# A nanobody against the strands and loops of RelE

The site on the addiction module toxin RelE from an unclassified Sphingomonas posed a problem of mixed chemistry. Its strands carried leucines and valines, interspersed with and bordered by arginines and glutamates, so a binder had to accommodate nonpolar and charged groups side by side. Every structure and outcome here was computed, and none came from a binding experiment.

Target sequence: MPGLIWTASALRDLADLDTYLIEQDAGSSAVRILDSVSAAAGRLCEYPGIGRSLGENVRVWRVFGTPYVLLYTIEQEEVAIVRVLHERRNWRDDGFSRA

Starting nanobody: QVQLQESGGGLVQAGGSLRLSCAASGTISSFKAVGWYRQAPGKEREFVATILDDGIKLYADSVKGRFTISRDNAKNTVYLQMNSLKPEDTAVYYCAVSGIGILRDVDSADYWGQGTQVTVSS

Here is the predicted structure of the unmutated complex.
């Protein structure tokens, strides 16, 4: 099974996400979203090619049930999560849990 | 707070080139994304290109291979080099920044510029 690496930029993105959600009085959402991010990264370790290619060896994968995406690279047997960024503001929790 | 001002728009013949600039009053390197959108008359504002704070560049399929985004953090400026222009590229071009997002969805922008008109004649 491929190894999973989080780059310094991705770790910074996670810290910024946590801070942002707490400031919006959404701390319980932060836990749920971080859990979803962890699950999505695990999915990429099982199926590294599942994300859409953006060129230059970078792929994007949607974090199900959240407005966030993972940007990642694949090198040999390692998945490197390079960014965790907000993608969609029109993400709705009503009937749209599959993003 | 940041203010954004686009420049470099104008009239150009099809097949021509144009370079847009976006000057920021604040530090653009503190945003996760800086990018360009465009809006043609009667149409919705659409994503064109974004550059992330680590240098990753993203493009709309309609401009891939023709447009290049870049930035100069020392000058607090982002650029859009537009080559092989088509009449379909005619629009008002807007600079935008996002503190948390990838800047591909119209709704992810925190601040917008006032826009610059690009007109491509056939």
């Amino acid at each position: 099974m491929p190894g999973l690496i989080w780059t310094a930029s991705a770790l910074r993105d996670l810290a910024d996400l946590d801070t942002y959600l707490i400031e919006q009085d959404a701390g319980s959402s932060a836990v749920r979203i971080l859990d979803s991010v962890s699950a999505a990264a695990g999915r990429l370790c099982e199926y590294p090619g599942i994300g859409r290619s953006l060129g230059e060896n970078v792929r994007v994968w949607r974090v199900f049930g959240t407005p966030y995406v993972l940007l990642y690279t694949i090198e040999q047997e390692e998945v490197a999560i390079v960014r965790v960024l907000h993608e969609r503001r029109n993400w709705r929790d009503d009937g749209f849990s599959r993003a | 707070q940041v203010q954004l001002q686009e420049s470099g728009g104008g009239l150009v013949q099809a097949g021509g080139s144009l370079r847009l600039s976006c000057a920021a009053s604040g530090t653009i390197s503190s945003f996760k994304a800086v990018g360009w959108y465009r809006q043609a008359p009667g149409k919705e504002r659409e994503f064109v290109a974004t550059i992330l704070d680590d240098g990753i560049k993203l493009y709309a399929d309609s401009v891939k291979g023709r447009f290049t985004i870049s930035r100069d953090n020392a000058k607090n400026t982002v650029y859009l080099q537009m080559n092989s222009l088509k009449p379909e590229d005619t629009a008002v071009y807007y600079c935008a920044v996002s503190g948390i997002g990838i800047l591909r969805d119209v709704d992810s922008a925190d601040y917008w510029g006032q826009g610059t008109q690009v007109t491509v004649s056939s």

Numbering ran sequentially along each chain, without an antibody scheme. Each mutant was made from and compared with the current lead, initially the starting nanobody.

## CDR3 and CDR2 along the target's Arg83 to Arg89 segment

The first substitution was Gly101 to Asn in the binder's CDR3, where glycine grazed target Leu85 and His86. The mutant ranked far worse. No reliable bound arrangement emerged. Both neighboring binder residues made backbone hydrogen bonds with target His86, so a side chain here may have crowded or distorted that pairing.

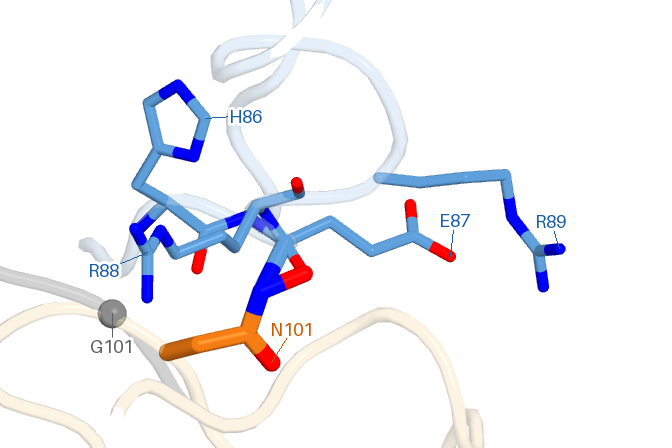
Gly101 to Asn, with the old residue gray, the new side chain orange, and target His86, Glu87, Arg88 and Arg89 blue. Here and below, any dashes link polar atoms that lie close in one sampled model; the description keeps to bonds found in a majority of the models.

In CDR2, Asp54 to Gln replaced a residue that lay against target Arg83 and formed a salt bridge with it. Predicted binding was greatly reduced, and the nanobody could not be placed with certainty. The longer, neutral amide probably matched the arginine in neither charge nor distance.

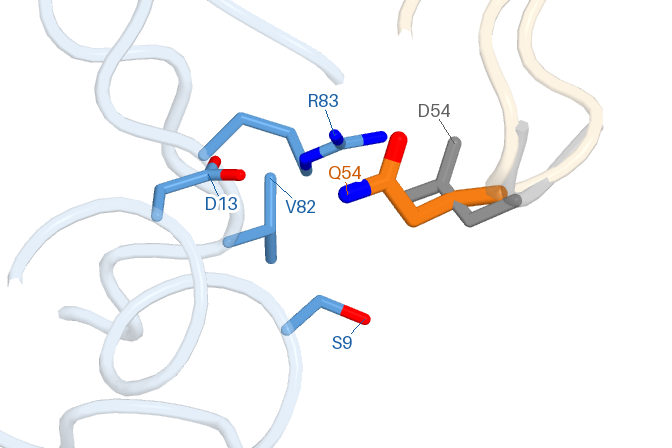
Asp54 to Gln, overlaid on the earlier pose near target Ser9, Asp13, Val82 and Arg83.

Asp107 to Glu lengthened a CDR3 residue that rested on target Arg89 and hydrogen-bonded to it through the backbone. Predicted binding was essentially unchanged, and Asp107 stayed. The glutamate only brushed Arg89, suggesting that close contact there contributed little.

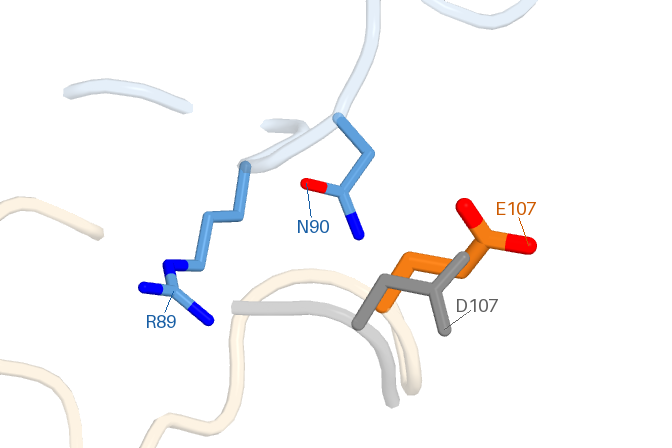
Asp107 to Glu beside target Arg89 and Asn90.

Gly101 to Val put a branched, nonpolar group where the binder lightly touched target Leu85 and His86. This was computed to be strongly unfavorable, with no well-defined complex. Since valine and asparagine fared alike despite their different polarity, the position likely depended on glycine's small size or backbone freedom.

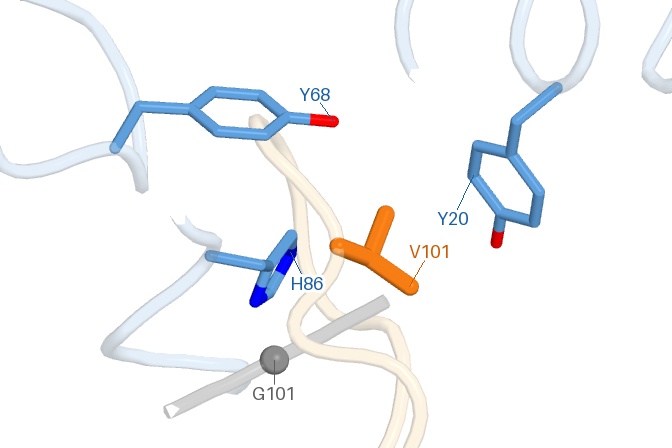
Gly101 to Val, overlaid on the earlier pose near target Tyr20, Tyr68 and His86.

Asp54 to Glu kept the binder's charge at the salt bridge with target Arg83 and added a methylene. The predicted effect was large and negative. The binding mode became uncertain. Together with the glutamine result, this implied that charge alone was insufficient and that aspartate's short reach mattered.

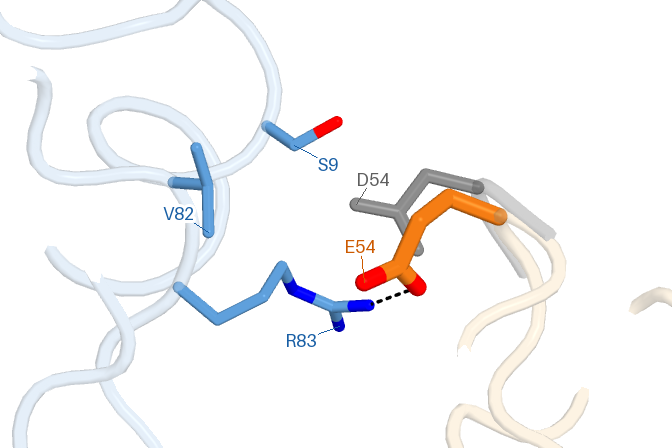
Asp54 to Glu with target Ser9, Val82 and Arg83.

Nearby in CDR2, Leu52 to Met altered the side chain resting on target Leu85. The mutant ranked worse and gave no dependable placement. Methionine is also hydrophobic, but it is unbranched and more flexible, and it may have fitted the target leucine less snugly.

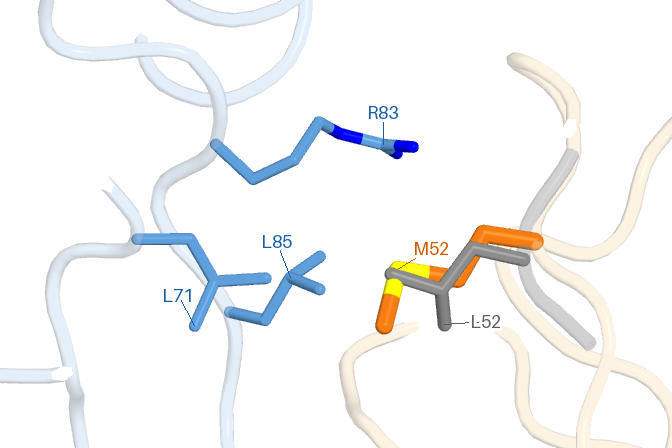
Leu52 to Met with target Leu71, Arg83 and Leu85.

Binder Asp53 also formed a salt bridge with target Arg83, and Asp53 to Asn exchanged its carboxylate for an amide. Predicted binding was sharply reduced, leaving the contacts unresolved. Because the two side chains are nearly the same shape, the missing charge was the likeliest cause.

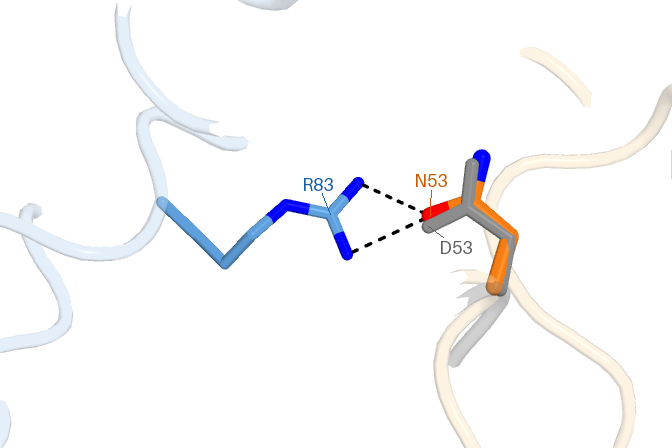
Asp53 to Asn beside target Arg83.

Asp107 to Pro introduced a ring at the CDR3 position whose backbone bonded to target Arg89. It ranked far worse, and no convincing complex was found. Proline lacks an amide hydrogen and restricts the main chain, so the contrast with glutamate suggested that the backbone mattered more here than side-chain length.

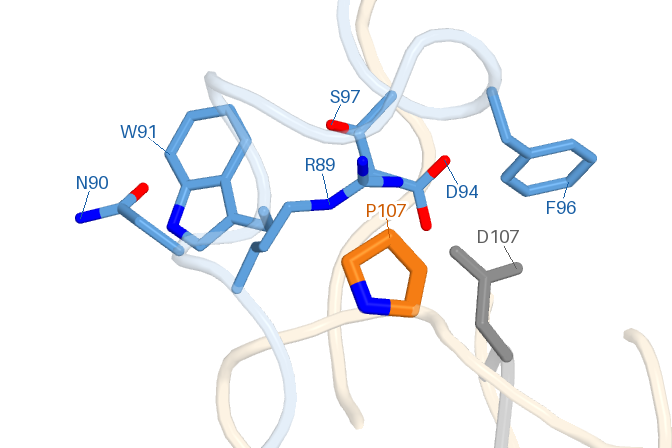
Asp107 to Pro among target residues including Arg89, Asn90, Trp91 and Phe96.

With Asp53 to Pro, the same ring replaced a CDR2 salt-bridge partner of target Arg83. The substitution was computed to be highly unfavorable, and the binder's position was ill defined. As with asparagine, loss of the charge could account for this, perhaps compounded by strain in the loop.

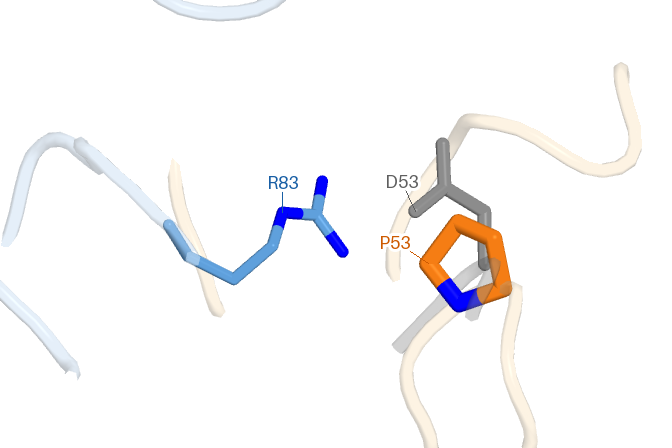
Asp53 to Pro, overlaid on the earlier pose beside target Arg83.

## Basic side chains across the binder's loops

In CDR1, Lys32 to Arg changed a residue that formed salt bridges with target Asp13 and Asp16, leaned on Asp16 and Leu85, and sat near the like charge of Arg83. The predicted effect was strongly negative, so the starting nanobody remained the current lead. No trustworthy pose was obtained. The bulkier guanidinium may have been hard to accommodate so close to the target arginine.

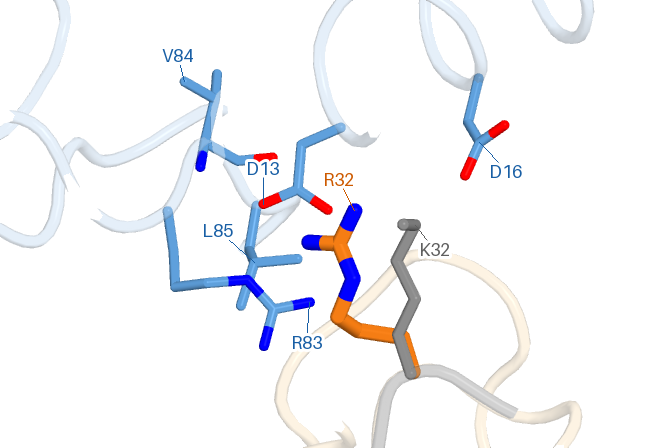
Lys32 to Arg, overlaid on the earlier pose near target Asp13, Asp16, Arg83 and Leu85.

In CDR3, Arg104 to Leu replaced a residue that formed a salt bridge with target Glu87 while lying close to the positive charge of target Arg52. Predicted binding was improved, and this mutant became the current lead. Leu104 settled against target Leu54. Elsewhere, binder Ile56 gained contact with target Val58 and Leu71, and binder Leu58 with target Val58, while binder Lys32 lost its interactions with target Asp13 and Asp16. Relief of charge repulsion and wider nonpolar burial apparently outweighed the lost salt bridges, which often contribute little when water competes for the charges.

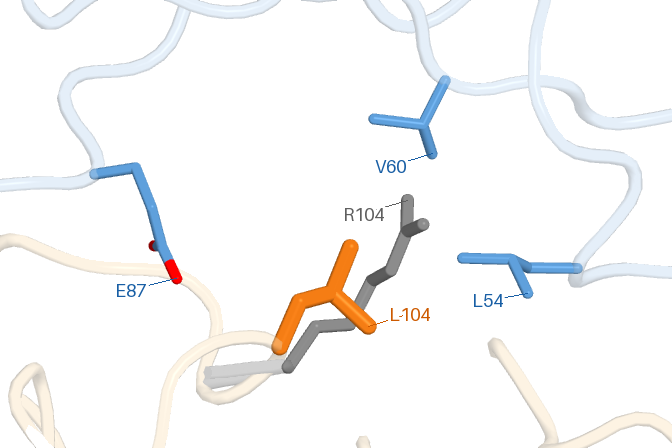
Arg104 to Leu with target Leu54, Val60 and Glu87, the earlier binder overlaid on the mutant's pose.

With Leu104 in place, Lys57 to Arg changed a CDR2 residue that skimmed target Leu54, Gly55 and Glu56. The mutant ranked about the same and was not carried forward. Arginine made the same glancing contacts, while binder Leu104 gained packing against target Glu87 and binder Asp54 lost its packing against target Arg83. The position was probably too loosely engaged to distinguish between these basic residues.

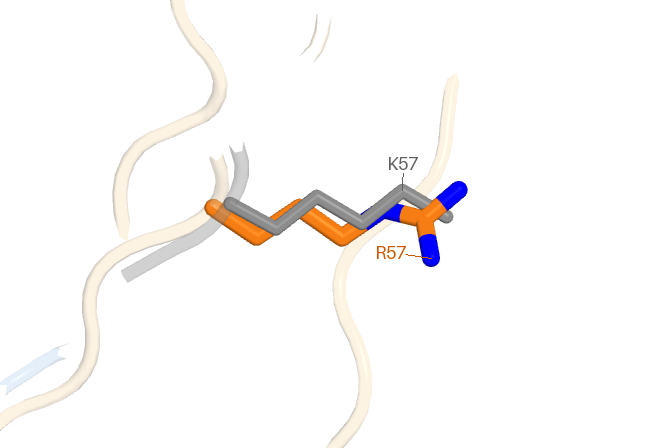
Lys57 to Arg, with no target residue close enough to be drawn.

## CDR3 and the target surface around Leu54, Val58 and Leu71

Gly99 to Leu added a side chain at a CDR3 position that had no persistent contact with the target. It was computed to be favorable and joined Leu104 in the current lead. Leu99 made no lasting target contact either. However, binder Leu52 gained packing against target Leu85, and binder Ile102 against target Val69 and Leu71. Binder Lys32 no longer lay against target Leu85, and Ile102 lost a backbone hydrogen bond to target Glu87. The benefit seemed indirect, possibly through a steadier loop, though the contacts did not establish a cause.

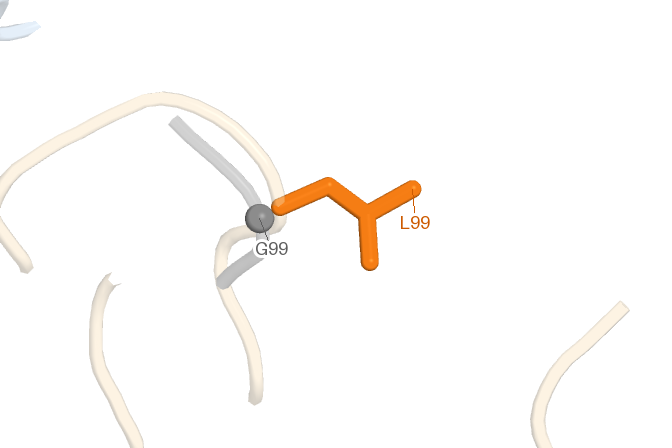
Gly99 to Leu, with no target residue near enough to appear.

Leu104 to Asn placed a polar group of similar size where the binder met target Leu54. Predicted binding was much reduced, and no clear docking arrangement remained. An amide is costly to bury without hydrogen-bond partners, which probably made it a poor match for the target leucine.

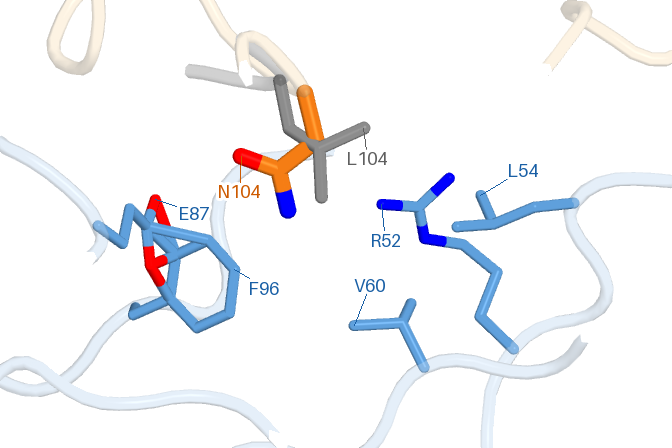
Leu104 to Asn with target Arg52, Leu54, Val60, Glu87 and Phe96.

Ile56 to Ala shortened the CDR2 side chain lying across target Val58 and Leu71. This mutant ranked far below the current lead, and its placement was unreliable. A lone methyl group presumably could not cover the nonpolar strand surface that isoleucine had reached.

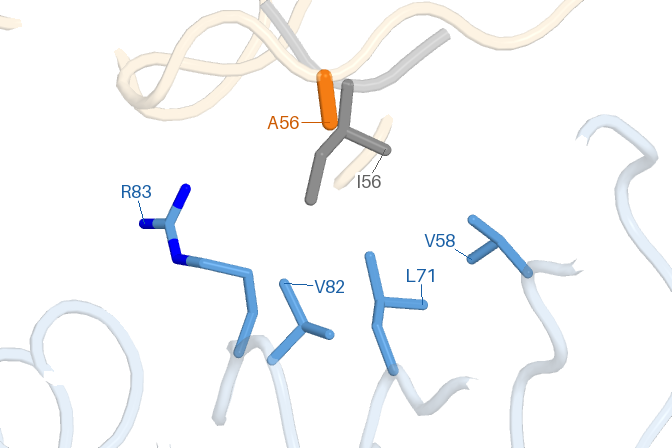
Ile56 to Ala with target Val58, Leu71, Val82 and Arg83.

Leu104 to Gly removed the binder side chain that sat against target Leu54. The predicted effect was again strongly negative, with no settled pose. Glycine avoided the original charge repulsion just as leucine did, so leucine's advantage likely also required its nonpolar bulk, although added loop flexibility could have contributed.

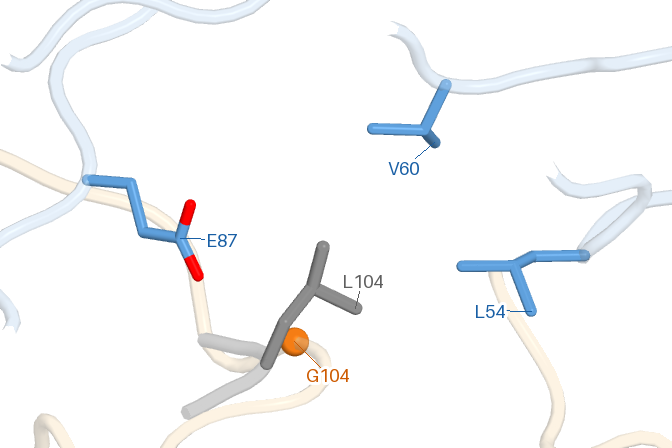
Leu104 to Gly, overlaid on the earlier pose near target Leu54, Val60 and Glu87.

Leu104 to Phe brought an aromatic ring to the same contact with target Leu54. It was computed to be very unfavorable. The ring still lay against Leu54 and also reached target Arg52, while binder Lys32 regained contact with target Leu85. These contacts did not explain the result. Taken with arginine, asparagine and glycine, it suggested a preference for leucine's size and aliphatic shape beyond hydrophobicity alone.

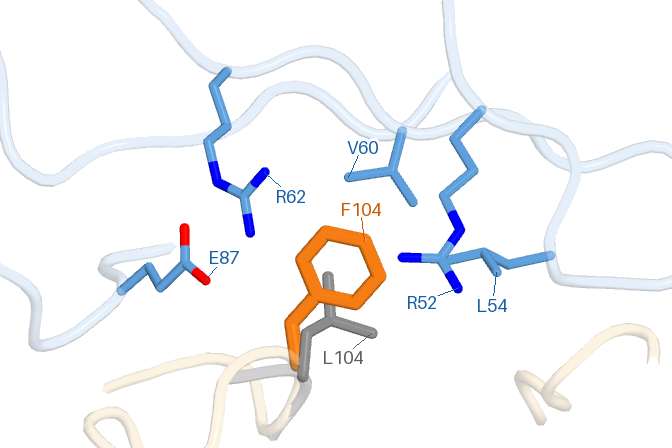
Leu104 to Phe with target Arg52, Leu54, Val60, Arg62 and Glu87.

## CDR1 beside the target's Arg83

Lys32 to Glu reversed the charge of a binder residue whose only notable interaction in the current lead was its proximity to the positive target Arg83. Predicted binding was greatly reduced, and lysine was retained. Glu32 did form a salt bridge with Arg83. Binder Ile100 also gained contact with target Arg88, and binder Asp105 a salt bridge with target Arg89. However, binder Leu52 lost its packing against target Leu85, as did binder Ile102 against target Leu71 and Glu87. The new charge pairs may have come at the expense of more valuable packing.

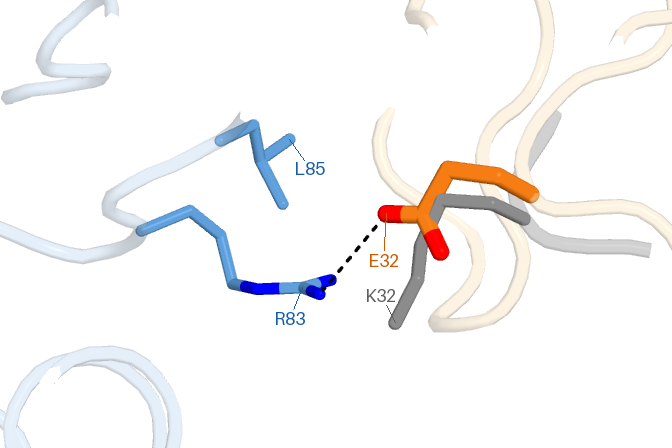
Lys32 to Glu beside target Arg83 and Leu85.

## The interface as a whole

The best design carried Arg104 to Leu and Gly99 to Leu. It ranked far better than the starting nanobody, and its interface was predicted with confidence.

Final sequence: QVQLQESGGGLVQAGGSLRLSCAASGTISSFKAVGWYRQAPGKEREFVATILDDGIKLYADSVKGRFTISRDNAKNTVYLQMNSLKPEDTAVYYCAVSLIGILLDVDSADYWGQGTQVTVSS

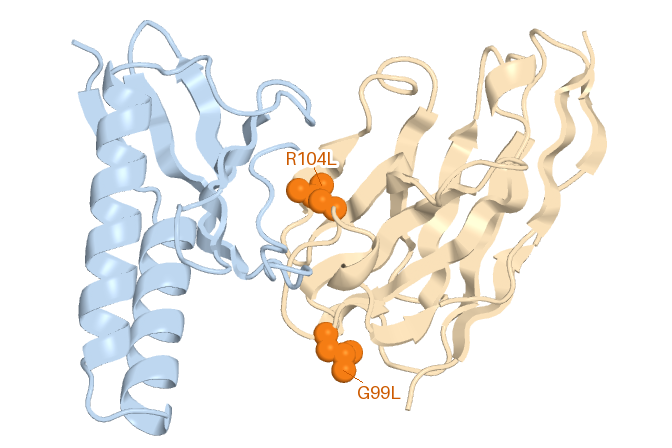
The final complex, with the target pale blue, the binder pale orange, and the substituted Leu99 and Leu104 side chains as orange spheres.

The predictions favored a binder that met target Arg83 with short acidic side chains and covered the neighboring nonpolar surface with branched aliphatic ones. Binder Asp53 and Asp54 supplied the charge. Binder Leu52 covered target Leu85, Ile56 covered target Val58 and Leu71, and Leu104 covered target Leu54. Leucine was also preferred to glycine at binder position 99, despite making no steady contact.

Positions that were never varied completed the modelled interface. Binder Ile100 rested on target His86, while binder Ile102 paired with the His86 backbone and lay against target Val69, Leu71, Leu85 and Glu87. Binder Leu58, Tyr59 and Lys64 gathered around target Leu54, and binder Ser108 and Asp110 held target Arg88.

The predictions also favored keeping glycine at binder position 101 and lysine at 32, while tolerating conservative swaps at 57 and 107. They argued against neutralizing Asp53, lengthening Asp54, shortening Ile56, placing methionine at 52 or proline at 53 or 107, and making position 104 polar, tiny or aromatic. Above all, they favored preserving the aspartates at Arg83 and the close aliphatic fit over adding salt bridges at that fit's expense.